# Tuning a minibinder against an Actinomycetes peptidase-domain protein

The target is a Peptidase S24/S26A/S26B/S26C domain-containing protein from Actinomycetes.

Target sequence: MITAVRVTGDSMIPALRPGDWLLVRRGAAIRPGDVVVARRPHGLIVKRAFRLTDEGWWVESDNQRAPGRQDSWNFGAVPADDVVGRVVARYWPWPLRLFWRAR

Starting binder sequence: NEDEKFLRDAKFLYDTIAELLADISDDMSPEEVDNLIHPAERIIKNVKKHPLRNSPPAKKALNVAEKALKKLKKVKAKQ

Co-folded model of the target and the binder:
Amino acid sequence: MITAVRVTGDSMIPALRPGDWLLVRRGAAIRPGDVVVARRPHGLIVKRAFRLTDEGWWVESDNQRAPGRQDSWNFGAVPADDVVGRVVARYWPWPLRLFWRAR
Amino acid sequence: NEDEKFLRDAKFLYDTIAELLADISDDMSPEEVDNLIHPAERIIKNVKKHPLRNSPPAKKALNVAEKALKKLKKVKAKQ
Repeated sequence: MITAVRVTGDSMIPALRPGDWLLVRRGAAIRPGDVVVARRPHGLIVKRAFRLTDEGWWVESDNQRAPGRQDSWNFGAVPADDVVGRVVARYWPWPLRLFWRAR
Repeated sequence: NEDEKFLRDAKFLYDTIAELLADISDDMSPEEVDNLIHPAERIIKNVKKHPLRNSPPAKKALNVAEKALKKLKKVKAKQ
């Protein structure tokens, strides 16, 4: 199922900026390098998935300089059940940007 | 080429929104419905502005986006 999420922080700059609107495929199988949306106690986060561990997906911010950056270095792996889905596109601002997977 | 990119984007939008259209149901939360109305409206608006809006991929994408928006508004009205 497809849903939409707005980017609210700067942790994924330059790939994504605050105010970007994303299309997310919920329940998609995740691969290393995917941009994902995950559930956290304080709300949804947008991060890059790096590897699947026994405890879930290790996720990292693309912007290593973001103040207050929170990713798996801070909270550990995200359990698979808390990964909402894969970002497939930024649909706003226009024009559309697609997030392809390498084959 | 920007026209080629637009045509590829329109094909992606058709495929993605057709999938969405099949999944819209009365079981969706108000937040889920509202979150999908926004992209549907923005996609329709921007595709309609493009010089190639009458191309087959764009017409197909607009068709499914208009249907998805109508269905989402119907679900919202029941909530």

Every structure and outcome here comes from computational prediction, not from an assay.

## 1. Asp9Lys

Asp9Lys in the binder, compared with the starting design, produces looser predicted binding. Asp9, on helix 1, rests against target Leu96. Lysine keeps that contact, hydrogen-bonds to the Leu96 backbone and reaches target Leu98, while binder Lys5 and Phe12 lose their hold on Leu96. The charge reversal or the longer side chain may be unwelcome, though the contacts leave the cause open. Asp9 stays.

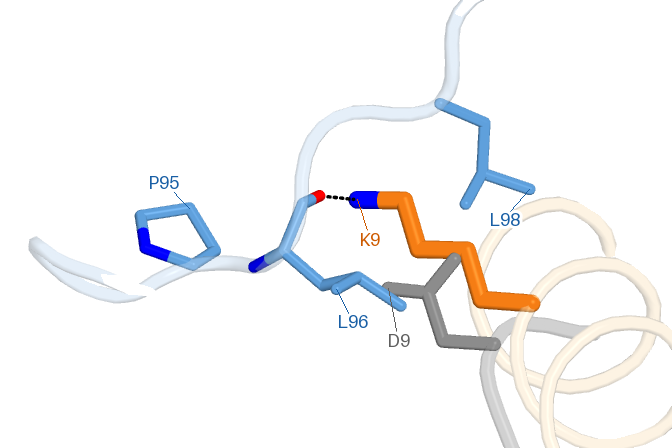
Asp9Lys, with the old side chain in gray, the new one in orange, and target Pro95, Leu96 and Leu98 in blue. The close-ups each come from a single predicted structure, whose polar contacts are dashed; the text counts only contacts that most of the models share.

## 2. Lys5Tyr

A change is made to the binder: Lys5Tyr. Predicted binding is about the same. Lys5, on helix 1, hydrogen-bonds to the backbone of target Leu96, whereas tyrosine finds no lasting partner. Binder Phe12 also loses touch with Leu96, so both contacts appear dispensable here. The mutation is not kept.

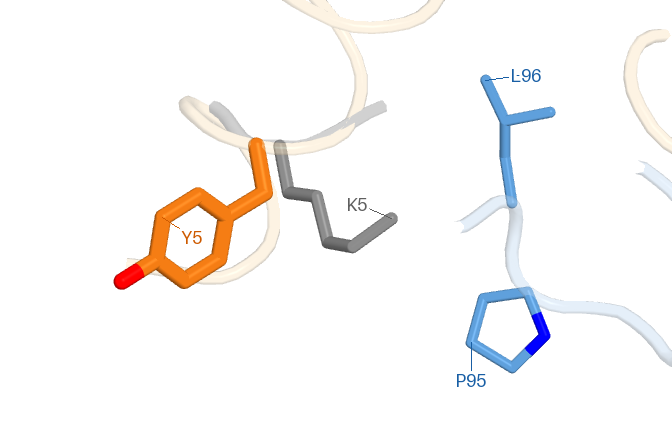
Lys5Tyr beside target Pro95 and Leu96.

## 3. Glu19Trp

Owing to Glu19Trp, the complex is predicted to weaken greatly. Glu19, on helix 1, forms a salt bridge with target Arg25. With tryptophan, the binder cannot be placed reliably, so there are no new contacts to read. Lost charge pairing and added bulk are both plausible causes. Glu19 stays.

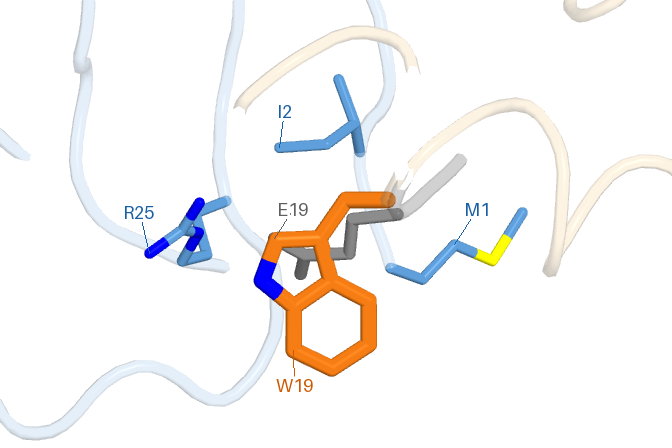
Glu19Trp with target Met1, Ile2 and Arg25.

## 4. Leu36Val

Compared with the starting design, Leu36Val gives looser modelled binding. Leu36, on helix 2, lies against target Thr3, while valine only grazes target Ile2. Both side chains are hydrophobic, but valine is shorter and less suited to a helix, so leucine probably fits this spot better. The variant is dropped.

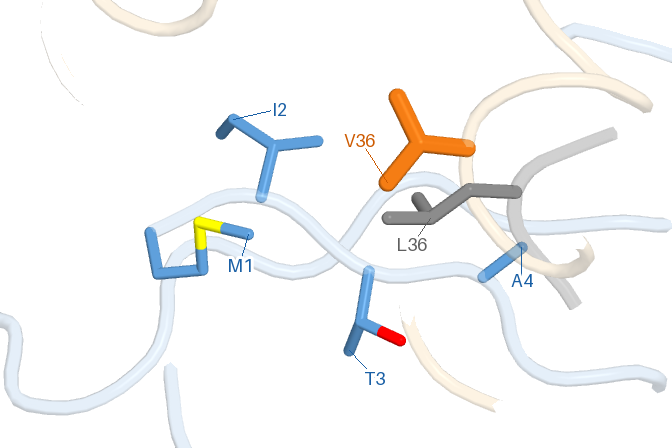
Leu36Val near target Met1, Ile2, Thr3 and Ala4.

## 5. Glu19Gln

The binder receives Glu19Gln, and the predicted outcome is a decline in binding. Glutamine has nearly the shape of glutamate but no charge, and the salt bridge to target Arg25 fades to a glancing contact. Binder Phe12 also leaves target Leu96, a loss that variant 2 tolerates. This points to the negative charge as the useful feature, and Glu19 is retained.

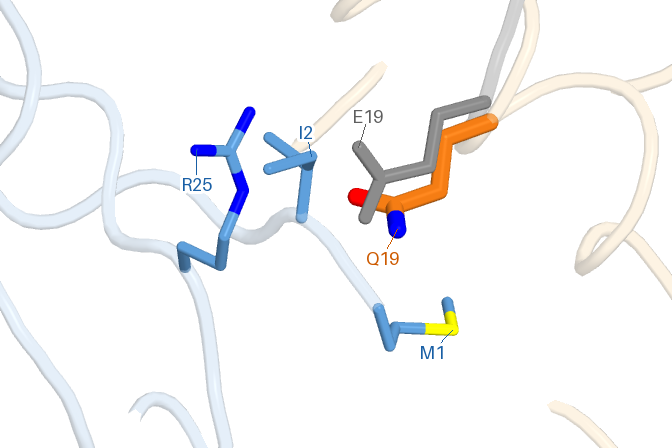
Glu19Gln with target Met1, Ile2 and Arg25.

## 6. Arg42Lys and Asn46Ala

With Arg42Lys and Asn46Ala together, the modelled complex strengthens. Both helix 2 positions keep their partners: target Tyr91 and Trp92 for residue 42, and target Trp94 for residue 46. Binder Leu36 also gains contact with target Ile2.

Alanine favors a helix and offers a small nonpolar surface to the tryptophan ring, which may help, but neither mutation can be credited separately. Both are carried forward in the best design so far.

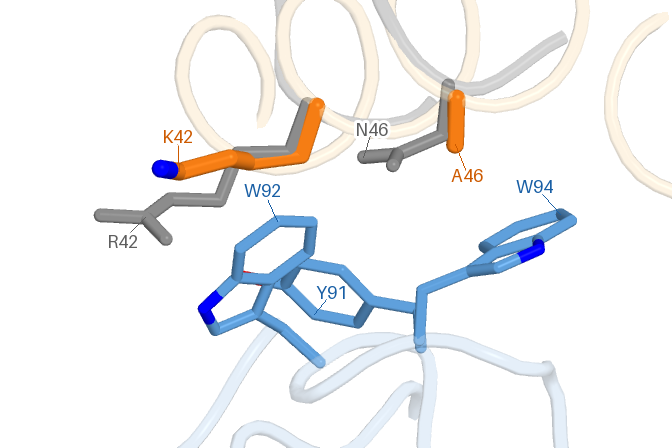
Arg42Lys and Asn46Ala alongside target Tyr91, Trp92 and Trp94.

## 7. Phe12Glu and Glu19Asp

Phe12Glu and Glu19Asp, set against the best design so far, produce much looser predicted binding. Phe12, on helix 1, sits in a hydrophobic patch of target Val88, Ala89, Leu96 and Leu98, while binder Glu19 pairs with target Arg25. The variant has no dependable bound arrangement. Burying a charge in that patch is probably costly, and the shorter aspartate may struggle to reach Arg25, but the effects cannot be separated. Both mutations are discarded.

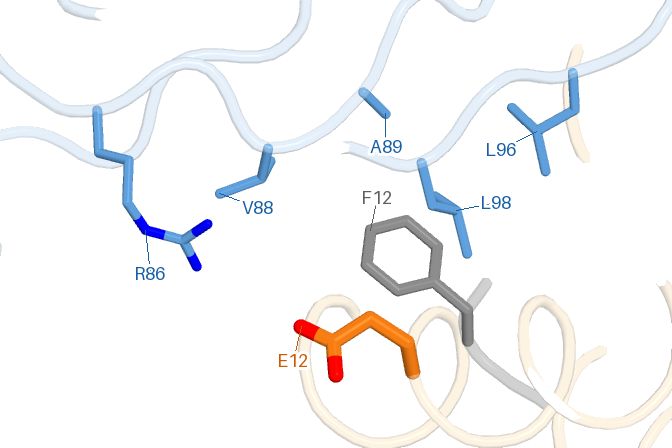
Phe12Glu among target Arg86, Val88, Ala89, Leu96 and Leu98.

## 8. Glu66Lys

The next change is Glu66Lys, and the computed outcome is an improvement in binding. Position 66 lies on helix 3, where neither side chain makes a consistent target contact. Elsewhere, binder Leu13 now meets target Trp94. An indirect effect on helix arrangement or overall charge is possible, but local contacts do not explain the gain. Lys66 joins the best design so far.

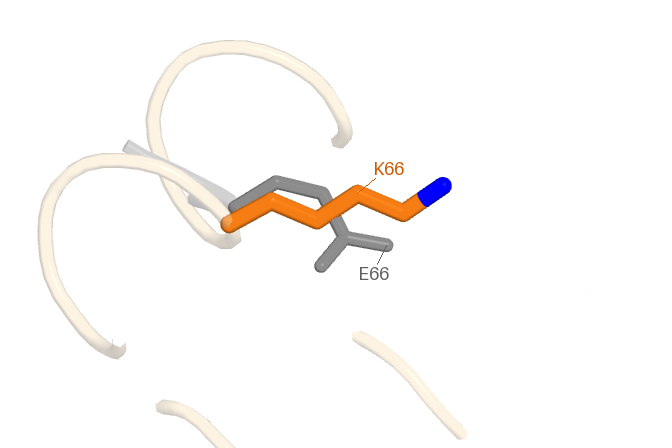
Glu66Lys, with no target residue close enough to be drawn.

## 9. Lys42Val

With Lys42Val, the complex is expected to hold about as well as before. Valine touches target Tyr91 and Trp92 as lysine does, although binder Phe6 and Leu13 lose contact with target Trp94. The rings beside position 42 seem to need some aliphatic surface more than a positive charge. With no clear gain, Lys42 stays.

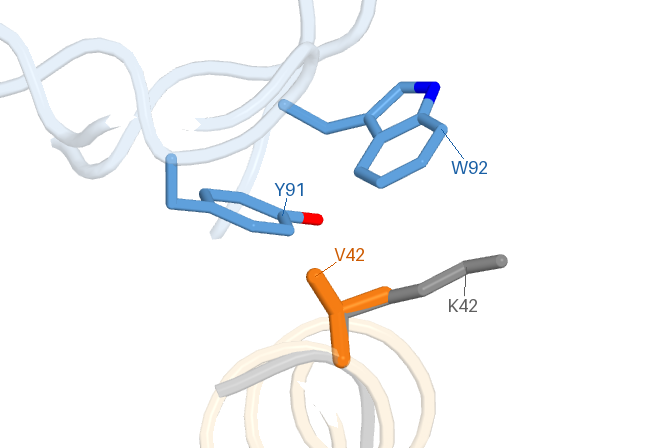
Lys42Val beside target Tyr91 and Trp92.

## 10. Ser25Asp

Ser25Asp gives predicted binding roughly equivalent to that of the best design so far. Neither serine nor aspartate engages the target from this binder loop, so the added charge probably remains in water. The mutation is not adopted.

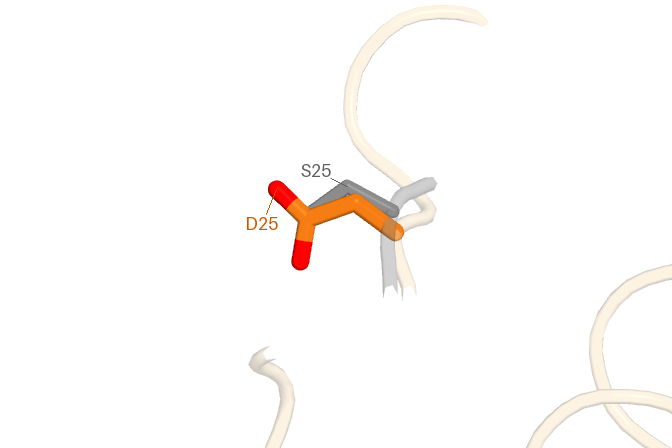
Ser25Asp, with no target residue near enough to show.

## 11. Leu36Tyr

Leu36Tyr is introduced, and predicted binding declines. Tyrosine keeps leucine's contact with target Thr3, leans on target Ile2 and hydrogen-bonds to its backbone, but binder Met28 loses target Met1. The larger ring may disturb the local fit, and a new hydrogen bond must repay the cost of shedding water. With valine also faring worse, leucine seems well sized, and it stays.

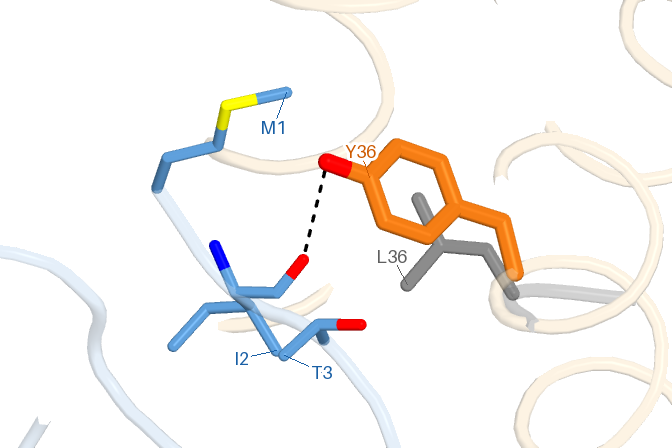
Leu36Tyr near target Met1, Ile2 and Thr3.

## 12. Asp9Ala

Owing to Asp9Ala, the modelled complex weakens. Alanine still touches target Leu96, but binder Lys5 and Phe12 lose that residue, and binder Leu13 loses target Trp94. Variants 2 and 9 tolerate these losses separately, so none is a clear cause alone. Since both lysine and alanine fall short, aspartate's charge or its influence on neighboring side chains may matter. Asp9 is retained.

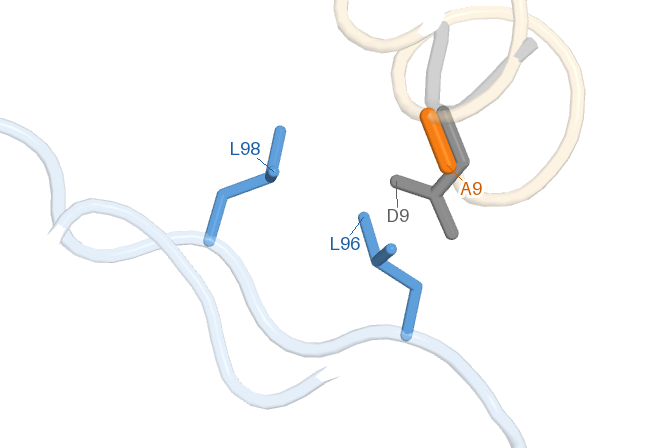
Asp9Ala beside target Leu96 and Leu98.

## 13. Thr16Ala

Relative to the best design so far, Thr16Ala produces similar computed binding. Thr16, on helix 1, rests on target Ile2, which alanine hardly reaches. Binder Glu19 and Leu20 pick up contact with Ile2, while binder Met28 loses target Met1. The neighbors may be compensating for the smaller side chain. Thr16 stays.

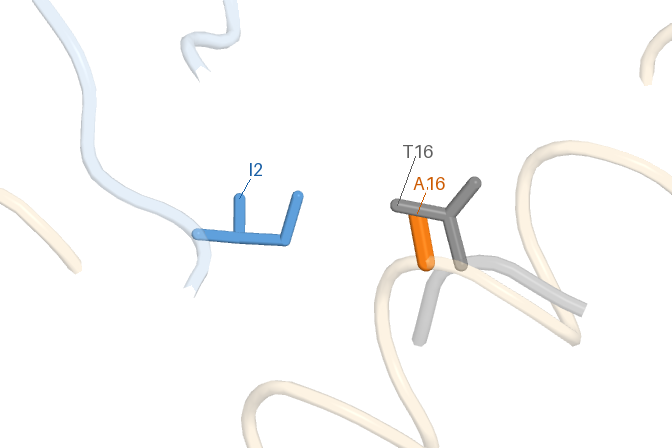
Thr16Ala next to target Ile2.

## 14. Lys5Gln and Lys42Phe

Two changes are made, Lys5Gln and Lys42Phe, and the predicted outcome is a steep decline in binding. Gln5 gives up the hydrogen bond to the backbone of target Leu96, and Phe42 keeps target Tyr91 but loses Trp92. Because variant 2 tolerates losing that hydrogen bond, suspicion falls on the rigid phenylalanine ring, though neither mutation is tested alone. Both are dropped.

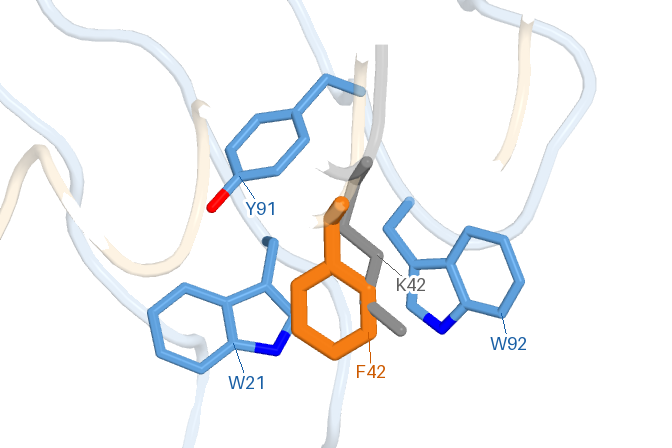
Lys42Phe with target Trp21, Tyr91 and Trp92.

## 15. His38Asn

As a result of His38Asn, the complex is predicted to weaken. His38, on helix 2, lies against target Trp21 and Tyr91 and hydrogen-bonds to the tyrosine. Asparagine retains only Trp21.

Elsewhere, binder Asn35 gains contact and a backbone hydrogen bond with target Ala4, and binder Glu19 meets target Ile2. However, binder Met28, Glu32 and Leu36 lose target Met1, Arg26 and Thr3, respectively. Histidine probably suits this site by combining a flat ring with hydrogen bonding, and it is kept.

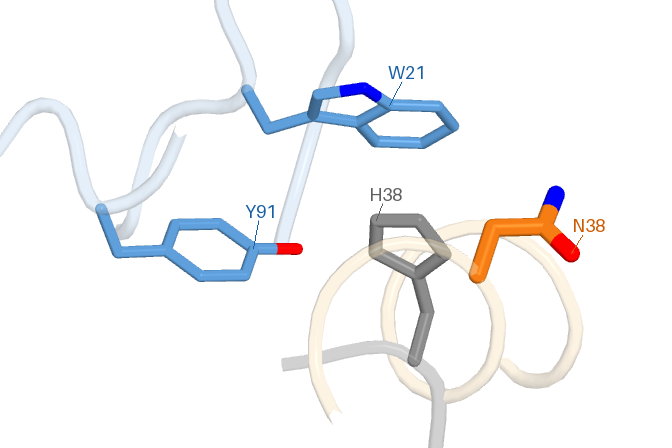
His38Asn beside target Trp21 and Tyr91.

## 16. Asp9Leu and Leu13Val

Asp9Leu and Leu13Val produce far looser predicted binding than the best design so far. On helix 1, Leu9 adds target Leu98 to its contact with Leu96, but Val13 only brushes Leu96, where Leu13 spans target Trp94 and Leu96. Binder Lys5 and Phe12 lose Leu96 and binder Phe6 loses Trp94, although binder Ile43 gains target Tyr91. Removing the aspartate and shortening residue 13 may both unsettle the fit along the target's loop. Neither mutation is kept.

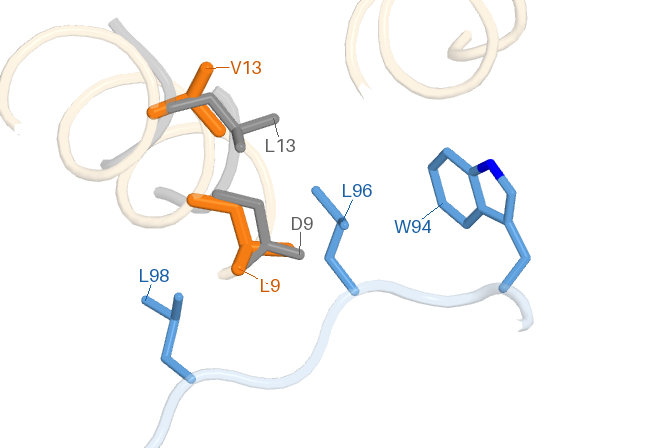
Asp9Leu and Leu13Val with target Trp94, Leu96 and Leu98.

## 17. Glu32Asp

The binder takes Glu32Asp, with essentially no change in predicted binding. From helix 2, either acid forms a salt bridge with target Arg26. The long, flexible arginine can probably accommodate the shorter partner. Glu32 remains.

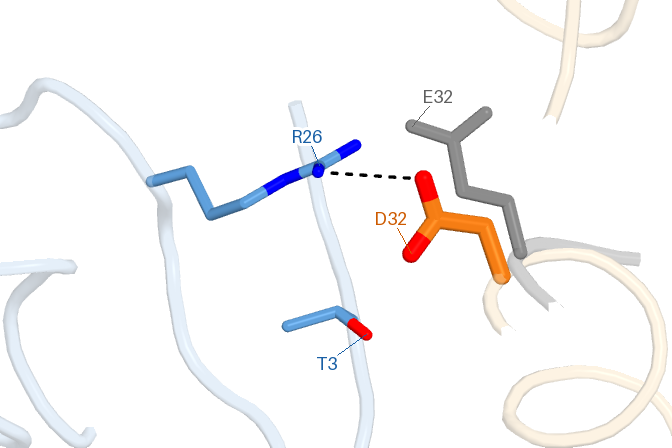
Glu32Asp near target Thr3 and Arg26.

## 18. Ala46Lys

Owing to Ala46Lys, the computed complex weakens. Alanine touches target Trp94, whereas lysine reaches target Trp92 as well, and binder Glu19 gains target Ile2. These added contacts do not account for the decline. Confining a long, charged side chain beside the rings may cost more than it returns. Ala46 stays.

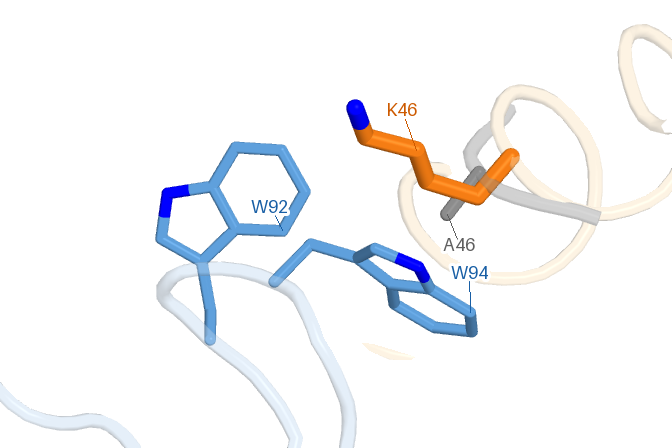
Ala46Lys alongside target Trp92 and Trp94.

## 19. Pro39Ala

Pro39Ala, compared with the best design so far, produces tighter predicted binding. Pro39, within helix 2, touches target Ala4, Leu23 and Tyr91, and alanine keeps only Tyr91. However, binder Asn35 gains a hydrogen bond to the backbone of target Ala4, and binder Glu19 and Leu20 settle against target Ile2. Proline lacks the amide hydrogen that a regular helix uses, so replacing it may let the binder seat itself better. Ala39 is carried forward.

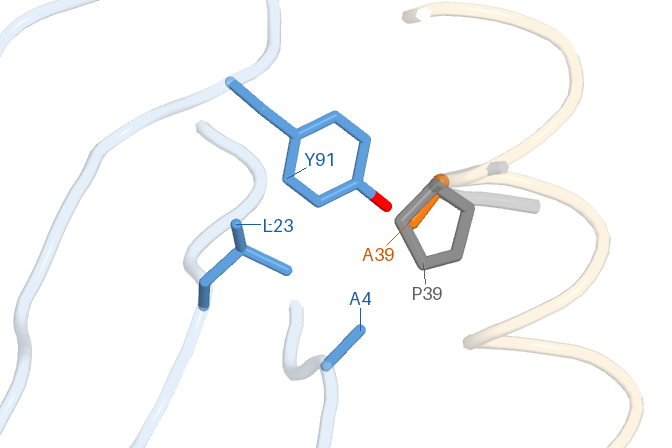
Pro39Ala with target Ala4, Leu23 and Tyr91.

## The resulting design

The best design overall is variant 19, which carries Pro39Ala, Arg42Lys, Asn46Ala and Glu66Lys. It is predicted to bind far better than the starting design, and its interface is modelled with confidence.

Final binder sequence: NEDEKFLRDAKFLYDTIAELLADISDDMSPEEVDNLIHAAEKIIKAVKKHPLRNSPPAKKALNVAKKALKKLKKVKAKQ

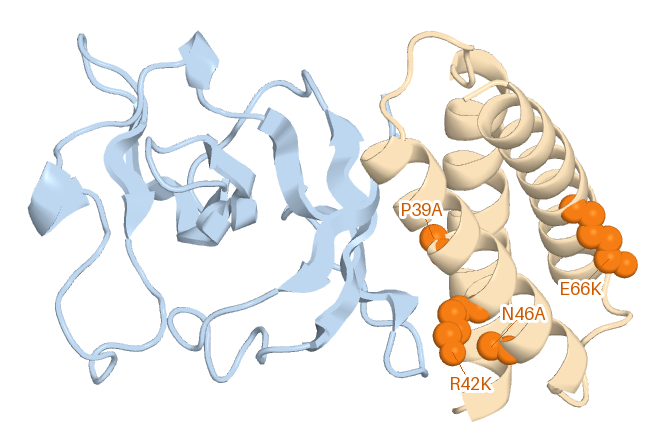
The whole final complex, with the target in pale blue, the binder in pale orange and the side chains that differ from the start as orange spheres.

## What this target wants from a binder

On binder helix 1, the predictions favor large hydrophobic side chains at Phe12 and Leu13, which together cover target Val88, Ala89, Trp94, Leu96 and Leu98, although each is changed only in a double mutant. They also favor aspartate at position 9 and a glutamate at 19 to pair with target Arg25.

On helix 2, they favor leucine at 36 against target Thr3 and histidine at 38 against target Trp21 and Tyr91. Small, helix-friendly alanines suit positions 39 and 46, facing target Tyr91 and Trp94. Position 42 accepts lysine or valine against target Tyr91 and Trp92, and position 32 accepts either acid opposite target Arg26. Away from the interface, lysine is preferred to glutamate at 66, for reasons that remain unclear.

The predictions argue against neutralizing Glu19, replacing Asp9 or His38, resizing Leu36, and placing proline at 39 or lysine at 46. Less certainly, they disfavor a charge at 12 and an aromatic ring at 42. Extra contacts alone are a poor guide, so judge each side chain by its fit and by what happens to its neighbors.